A valine on a β-strand, with a lysine and two isoleucines nearby, marks the site on this target, a DUF3553 domain-containing protein from Chloroflexota. The binder is a nanobody, and both chains are numbered sequentially. All structures and binding effects are computed, and none has been checked by experiment.

Target sequence: MEAAVTSRLPQPNSTAEPPRPAVRPSEPQFRTGQKVRHAKFGDGVVIESKLTGADEEVAVAFADYGIKKLAASMAKLEVLS

Starting nanobody: QVQLQESGGGTVQPGGSLKLSCSAAPEIFRNSFFMGWFRQAPGQEREFVAGIFLRTGETYYADSVKGRFTISRDNAMNAVYLQMNSVKAEDTAVYYCAAPVLRPRRRGREVLIYWGQGTQVTVSS

This is the structural model for those sequences.
Amino acid sequence: MEAAVTSRLPQPNSTAEPPRPAVRPSEPQFRTGQKVRHAKFGDGVVIESKLTGADEEVAVAFADYGIKKLAASMAKLEVLS
Amino acid sequence: QVQLQESGGGTVQPGGSLKLSCSAAPEIFRNSFFMGWFRQAPGQEREFVAGIFLRTGETYYADSVKGRFTISRDNAMNAVYLQMNSVKAEDTAVYYCAAPVLRPRRRGREVLIYWGQGTQVTVSS
Repeated sequence: MEAAVTSRLPQPNSTAEPPRPAVRPSEPQFRTGQKVRHAKFGDGVVIESKLTGADEEVAVAFADYGIKKLAASMAKLEVLS
Repeated sequence: QVQLQESGGGTVQPGGSLKLSCSAAPEIFRNSFFMGWFRQAPGQEREFVAGIFLRTGETYYADSVKGRFTISRDNAMNAVYLQMNSVKAEDTAVYYCAAPVLRPRRRGREVLIYWGQGTQVTVSS
């Protein structure tokens, strides 16, 4: 029985570059509440994301691995929604 | 049936305290690995406040609330709480409870996120 209610819509991509790890300085690639996938850690939810100069630090809550703080350029996070 | 319901919002003076509650439907609470509080002020993006892993009790706080807010859980009541102390004007926002759930699919697991409707907190002198 699925009783899901989501306040999120798919991320609009109308003004952004094609999907890449790079992030423009004023726009984080990841947003609070996004669902993501990591090859090692599995699926998780983005808790926070902040720009760190040329990169982005993403904090993700993973079911089996707790909170992981990952560099967007290295982590190969796939956005699922 | 209500999936997540926040309560406890209201008006509080700067420096005061307020406690928020989030009740979850039993099937959501049972299947969630993490429950968190998020907030959104007018004209701003939603931001994380505090969260707790339901299996381990591990907690995580945004820097802006660390030392002032405390998240806790009550497994018997299927609930999480946010104790807000030493509140500031910048804490004024609608506070939302959220519960990500892992659900099996043919190709692995997917995360479903349940959100509450929000409760207003206003810090006003």

Residues belong to the nanobody unless marked as the target's. At the start, Phe34 in CDR1 and Phe53 and Tyr60 in CDR2 cover target Ile47, Ala61 and Ile67, while Pro100 and Ile113 in CDR3 meet target Val45. Each design is compared with the template, the best sequence so far.

F34Q/Y60E/P100W is a large predicted loss. Gln34 keeps target Ala61 but lets go of target Ile47, and Glu60 trades the tyrosine's hydrophobic contacts and hydrogen bond for a salt bridge with target Lys69. Trp100 still meets target Val45, in a shifted pose. Uncovering nonpolar surface is a plausible cost, though the changes cannot be separated.

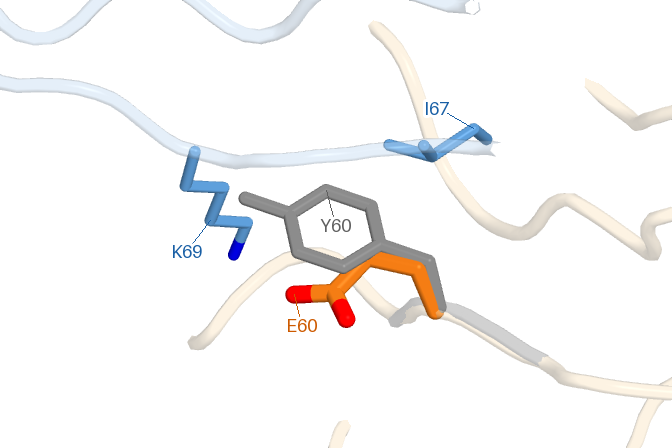
Y60E beside target Ile67 and Lys69, with the old binder laid onto the new pose, the old side chain gray, the new one orange and target residues blue. The close-ups each come from a single predicted structure, whose polar contacts are dashed; the text counts only contacts that most of the models share.

F34R on its own is predicted to be very harmful. Phe34 lies against target Ile47 and Ala61, whereas the arginine version cannot be placed reliably on the target. This greasy patch probably offers nothing to compensate a buried charge.

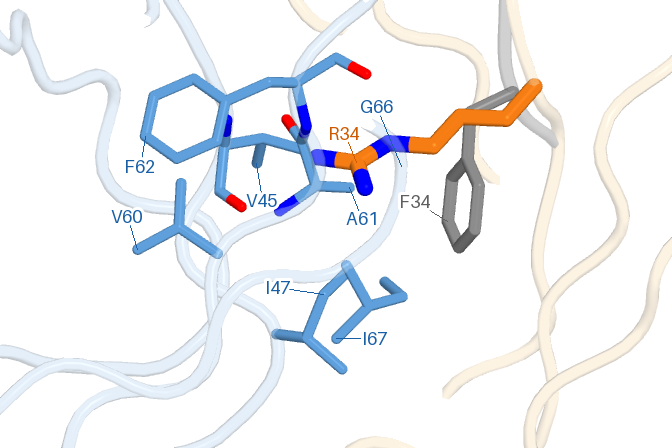
F34R laid onto the template's pose, near target Val45, Ile47, Ala61 and Ile67.

R105Y, in CDR3, is predicted to be harmless but brings no gain. Neither side chain holds a lasting contact with the target, which may explain the indifference. Framework Trp115 newly touches target Gly33, but the template stays.

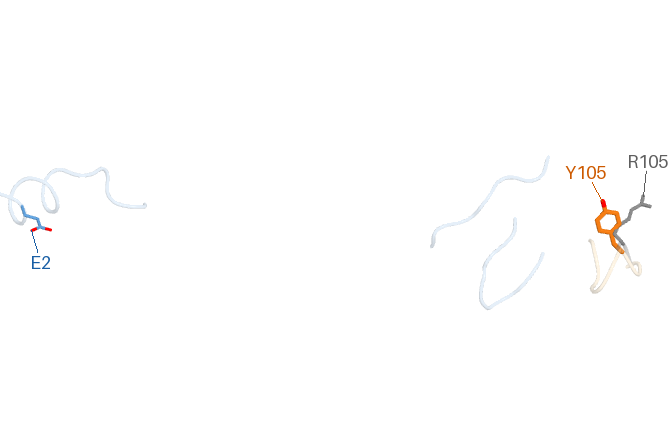
R105Y, shown with target Glu2.

M35V, in CDR1, outperforms the template in silico and is carried forward. Neither residue engages the target directly, yet the pose shifts: Val111 gains a backbone hydrogen bond to target Asp43, Trp115 reaches target Gly33, and Arg105 approaches the like-charged target Arg37. The smaller, branched side chain may help indirectly, by changing how the loops sit.

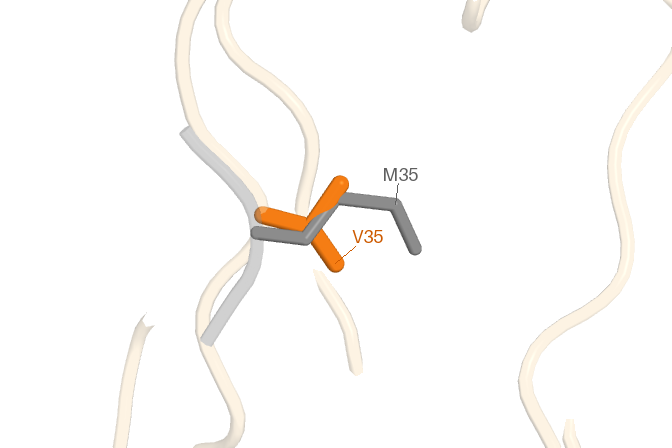
M35V, with no target residue close enough to draw.

F53I is computed to be neutral and is not kept. Isoleucine retains the phenylalanine's contacts with target Gly66 and Ile67 but misses target Ala61. As the pose adjusts, Glu58 and Tyr60 gain contacts while Val111 leaves target Asp43, so the effects may cancel.

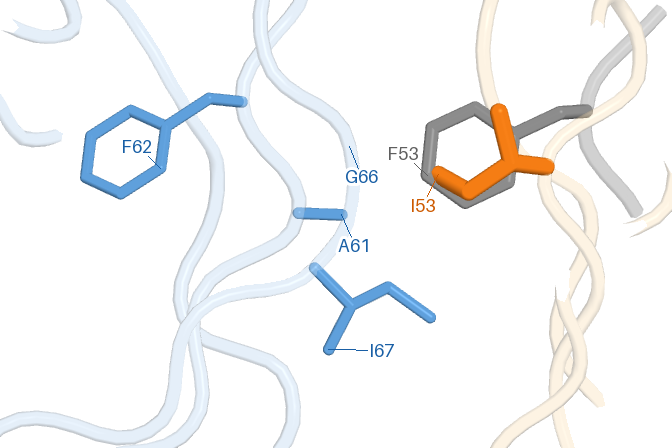
F53I beside target Ala61, Phe62, Gly66 and Ile67.

With I113L, predicted binding is about the same, and the template stands. Both isomers rest against target Lys35 and Val45, suggesting that either shape supplies the nonpolar surface used here.

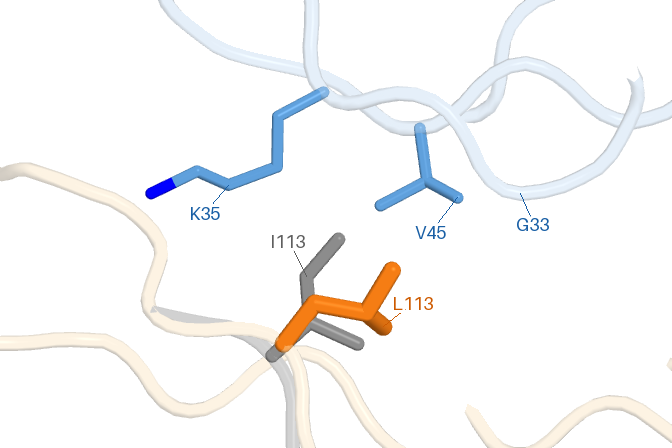
I113L beside target Gly33, Lys35 and Val45.

F34Y/L102S/L112M underperforms badly in silico. Tyr34 preserves the contacts with target Ile47 and Ala61, and CDR3 position 112 only grazes target Lys35 either way. Ser102, however, gives up the leucine's contact with target Ala63. That gap or the added hydroxyl at position 34 could be responsible.

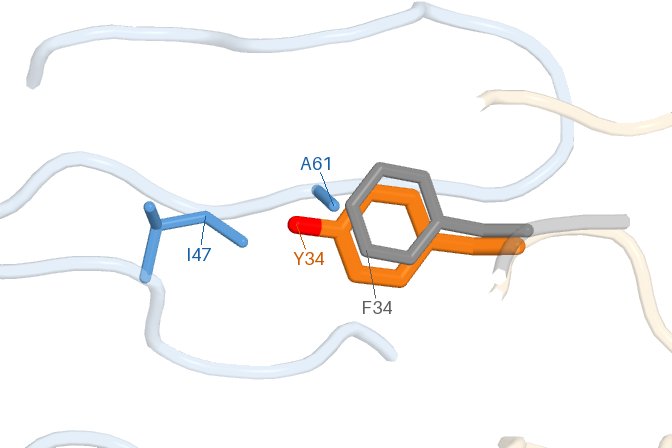
F34Y beside target Ile47 and Ala61.

P100L is computed to be favorable and joins the template. Leucine meets target Val45 as proline does, but its longer, flexible side chain may fit the surface better. Elsewhere, Asp63 forms a salt bridge with target Lys50 and Arg105 moves away from target Arg37, although Val111 loses some contacts.

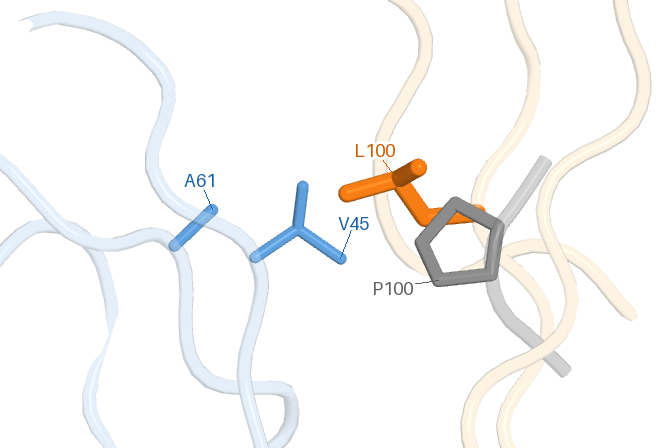
P100L beside target Val45 and Ala61.

E58D/L112P/I113L gives a predicted gain, and all three changes are retained. Their own contacts hardly differ: Asp58 in CDR2 stays off the target, Pro112 skims target Lys35, and Leu113 lies against target Lys35 and Val45. Around them, Leu100 gains target Lys35 and Gly44 and Phe34 gains target Val45, while Tyr60 releases target Glu48 and Lys69. Proline might stiffen CDR3 usefully, but no single change can take the credit.

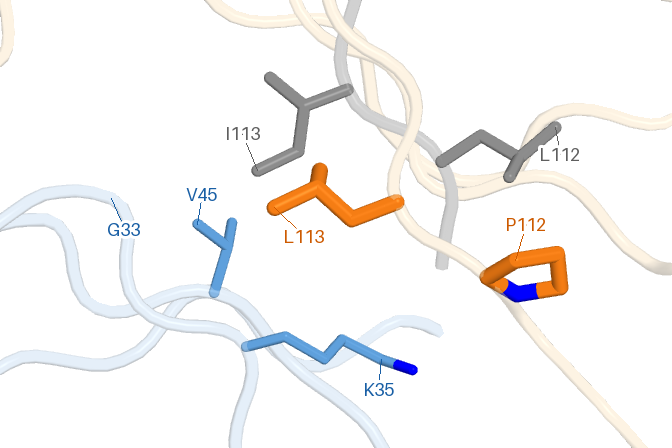
I113L and L112P beside target Gly33, Lys35 and Val45.

F34I/L100R/L113K is computed to be strongly unfavorable, and no dependable binding pose emerges. In the template, these three residues cover target Val45, Ala61 and the stretch around target Lys35. Two positive charges next to that lysine probably bring repulsion and a cost of burial, and the loss of the ring at position 34 may add to it.

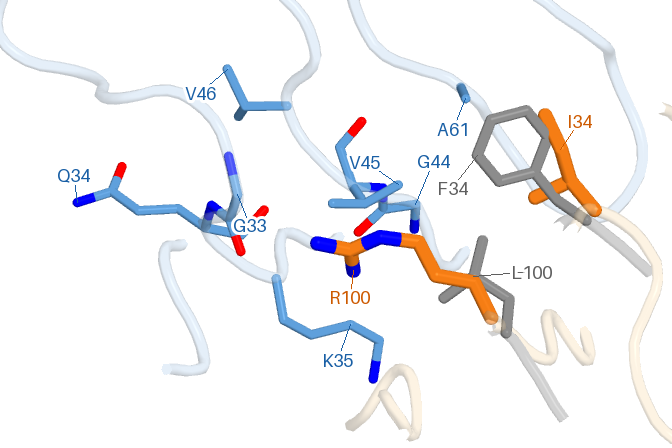
L100R and F34I laid onto the template's pose, near target Lys35, Gly44, Val45 and Ala61.

L100N alone brings a large predicted loss. Leucine spans target Lys35, Gly44 and Ala63, whereas asparagine touches only target Val45. Neighbors suffer too: Phe34 leaves target Val45, Leu113 leaves target Lys35, and Val111 loses its backbone hydrogen bond to that lysine. The two side chains are similar in size, so leucine's nonpolar character likely matters.

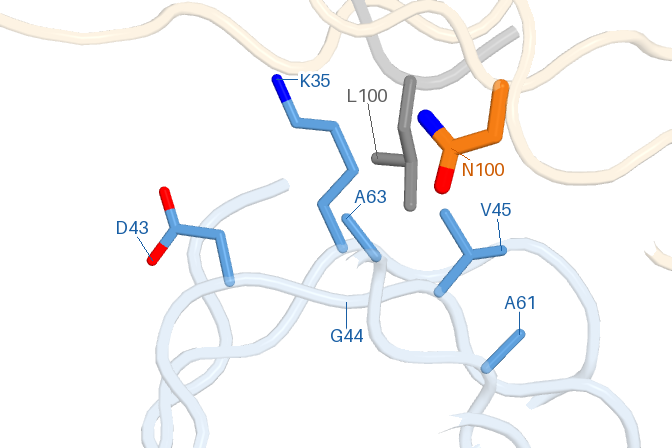
L100N among target Lys35, Gly44, Val45 and Ala63.

F34S/L100F/R109K underperforms the template in silico. Ser34 no longer reaches the target, and in a shifted pose Phe100 moves onto target Val45, Ile47 and Ala61, perhaps partly replacing the missing ring. Lys109 in CDR3 keeps the arginine's charge but not its salt bridge with target Asp64.

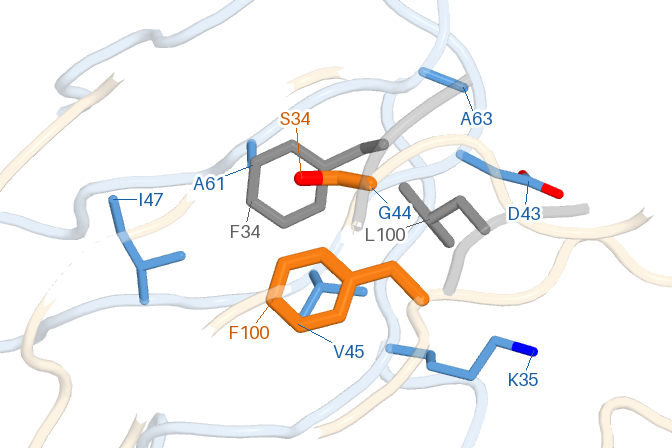
L100F and F34S near target Lys35, Val45, Ile47 and Ala61.

F53Y/Y60F/L100I is predicted to be severely harmful. Tyr53 hydrogen-bonds to the backbone of target Ala63 but gives up target Ala61 and Ile67, while Phe60 still touches target Ile67. The pose shifts, Ile100 meets only target Val45, and the Val111 hydrogen bond disappears. A new polar contact apparently does not repay the disturbed fit.

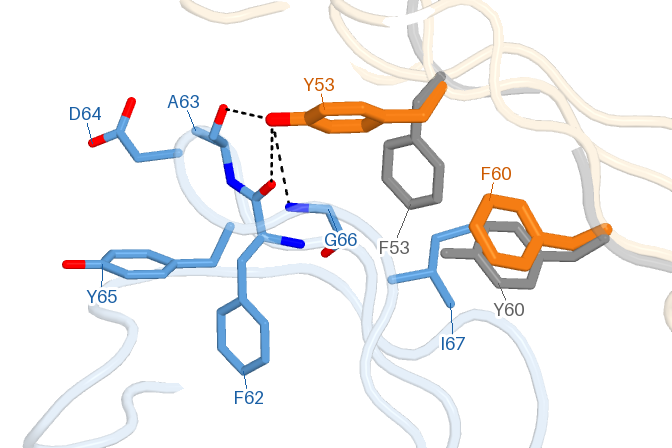
F53Y and Y60F near target Ala63, Gly66 and Ile67, with the old binder laid onto the new pose.

Y60N makes no appreciable difference in silico and is left out. Asparagine maintains the tyrosine's one remaining contact, with target Ile67, so the ring seems dispensable in this template. The salt bridge from framework Glu45 to target Arg31 also lapses without evident cost.

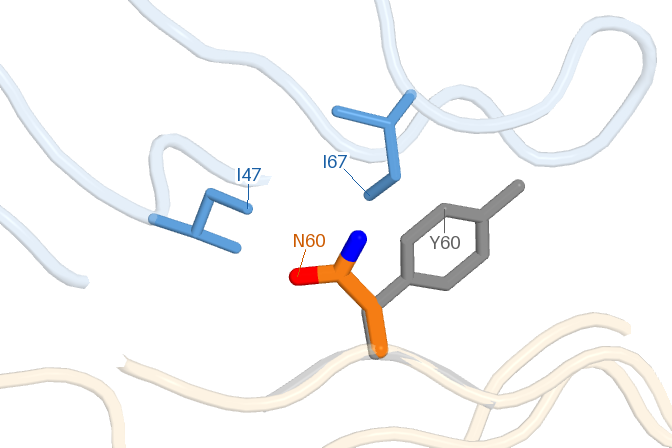
Y60N beside target Ile47 and Ile67.

F53V/L100I/P112E comes out as a predicted loss. Glu112 gains a salt bridge with target Lys35, but the small Val53 keeps only target Ile67, and Ile100 again touches only target Val45. In the shifted pose, Leu113 loses both its partners. Isoleucine's branching near the backbone may suit position 100 poorly, though it is never tested alone.

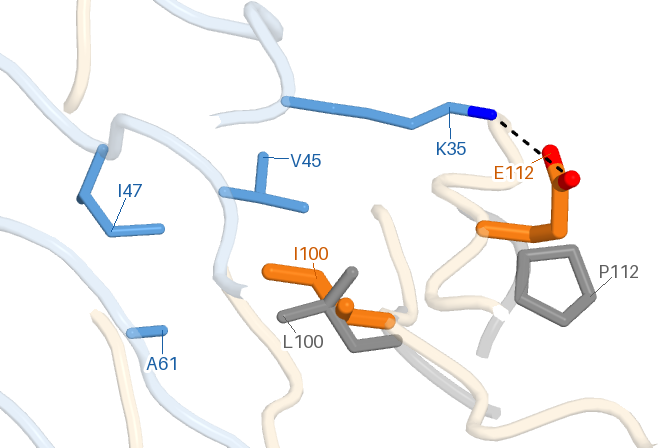
L100I and P112E near target Lys35, Val45 and Ala61, with the old binder laid onto the new pose.

F53M/R109E/L113I is computed to be highly unfavorable. Met53 keeps target Gly66 and Ile67 but not target Ala61, and Ile113 slides from target Lys35 and Val45 to target Gly33 as the pose moves. Glu109 loses the salt bridge with target Asp64. Since similar swaps at 53 and 113 are neutral in an earlier template, the charge reversal is a reasonable but unproven suspect.

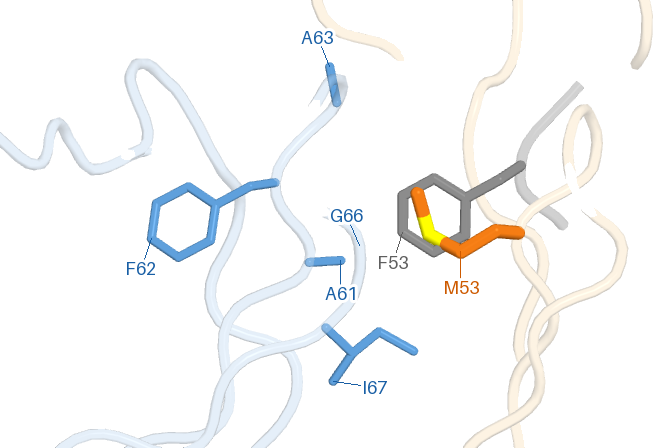
F53M beside target Ala61, Phe62, Gly66 and Ile67.

The best design overall is M35V/E58D/P100L/L112P/I113L. It far outperforms the starting nanobody in silico, and its interface is modeled with confidence.

Final nanobody: QVQLQESGGGTVQPGGSLKLSCSAAPEIFRNSFFVGWFRQAPGQEREFVAGIFLRTGDTYYADSVKGRFTISRDNAMNAVYLQMNSVKAEDTAVYYCAALVLRPRRRGREVPLYWGQGTQVTVSS

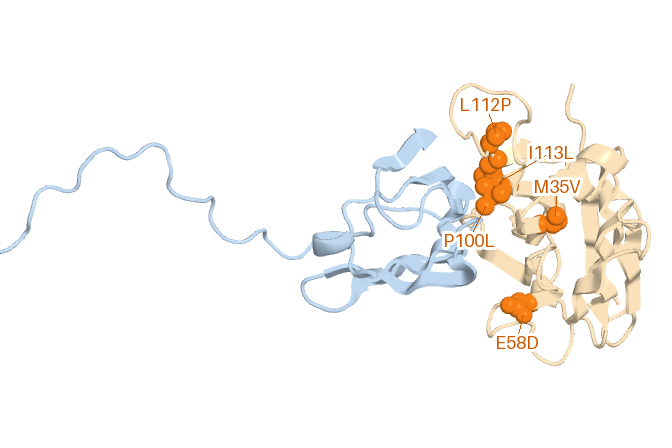
The final complex, with the target pale blue, the binder pale orange and the side chains that differ from the start as orange spheres.

For this target, the predictions favor nonpolar cover over its exposed strands. Phe34 lies over target Val45 and Ala61, Leu100 over target Lys35, Gly44 and Ala63, and Leu113 over target Lys35 and Val45. Phe53 covers target Ala61, Gly66 and Ile67, with isoleucine a tolerated alternative. The modeled polar anchors are the Val111 backbone hydrogen bond to target Lys35 and the Arg109 salt bridge to target Asp64. Valine is preferred to methionine at position 35 despite making no direct contact, while positions 60 and 105 each accept a quite different side chain.

The predictions argue most clearly against a positive charge at position 34 and a polar side chain at 100. Every design that replaces Phe34 or Leu100 fares worse, although most carry other changes too. Designs that gain a salt bridge or hydrogen bond at the expense of hydrophobic contact also underperform in silico.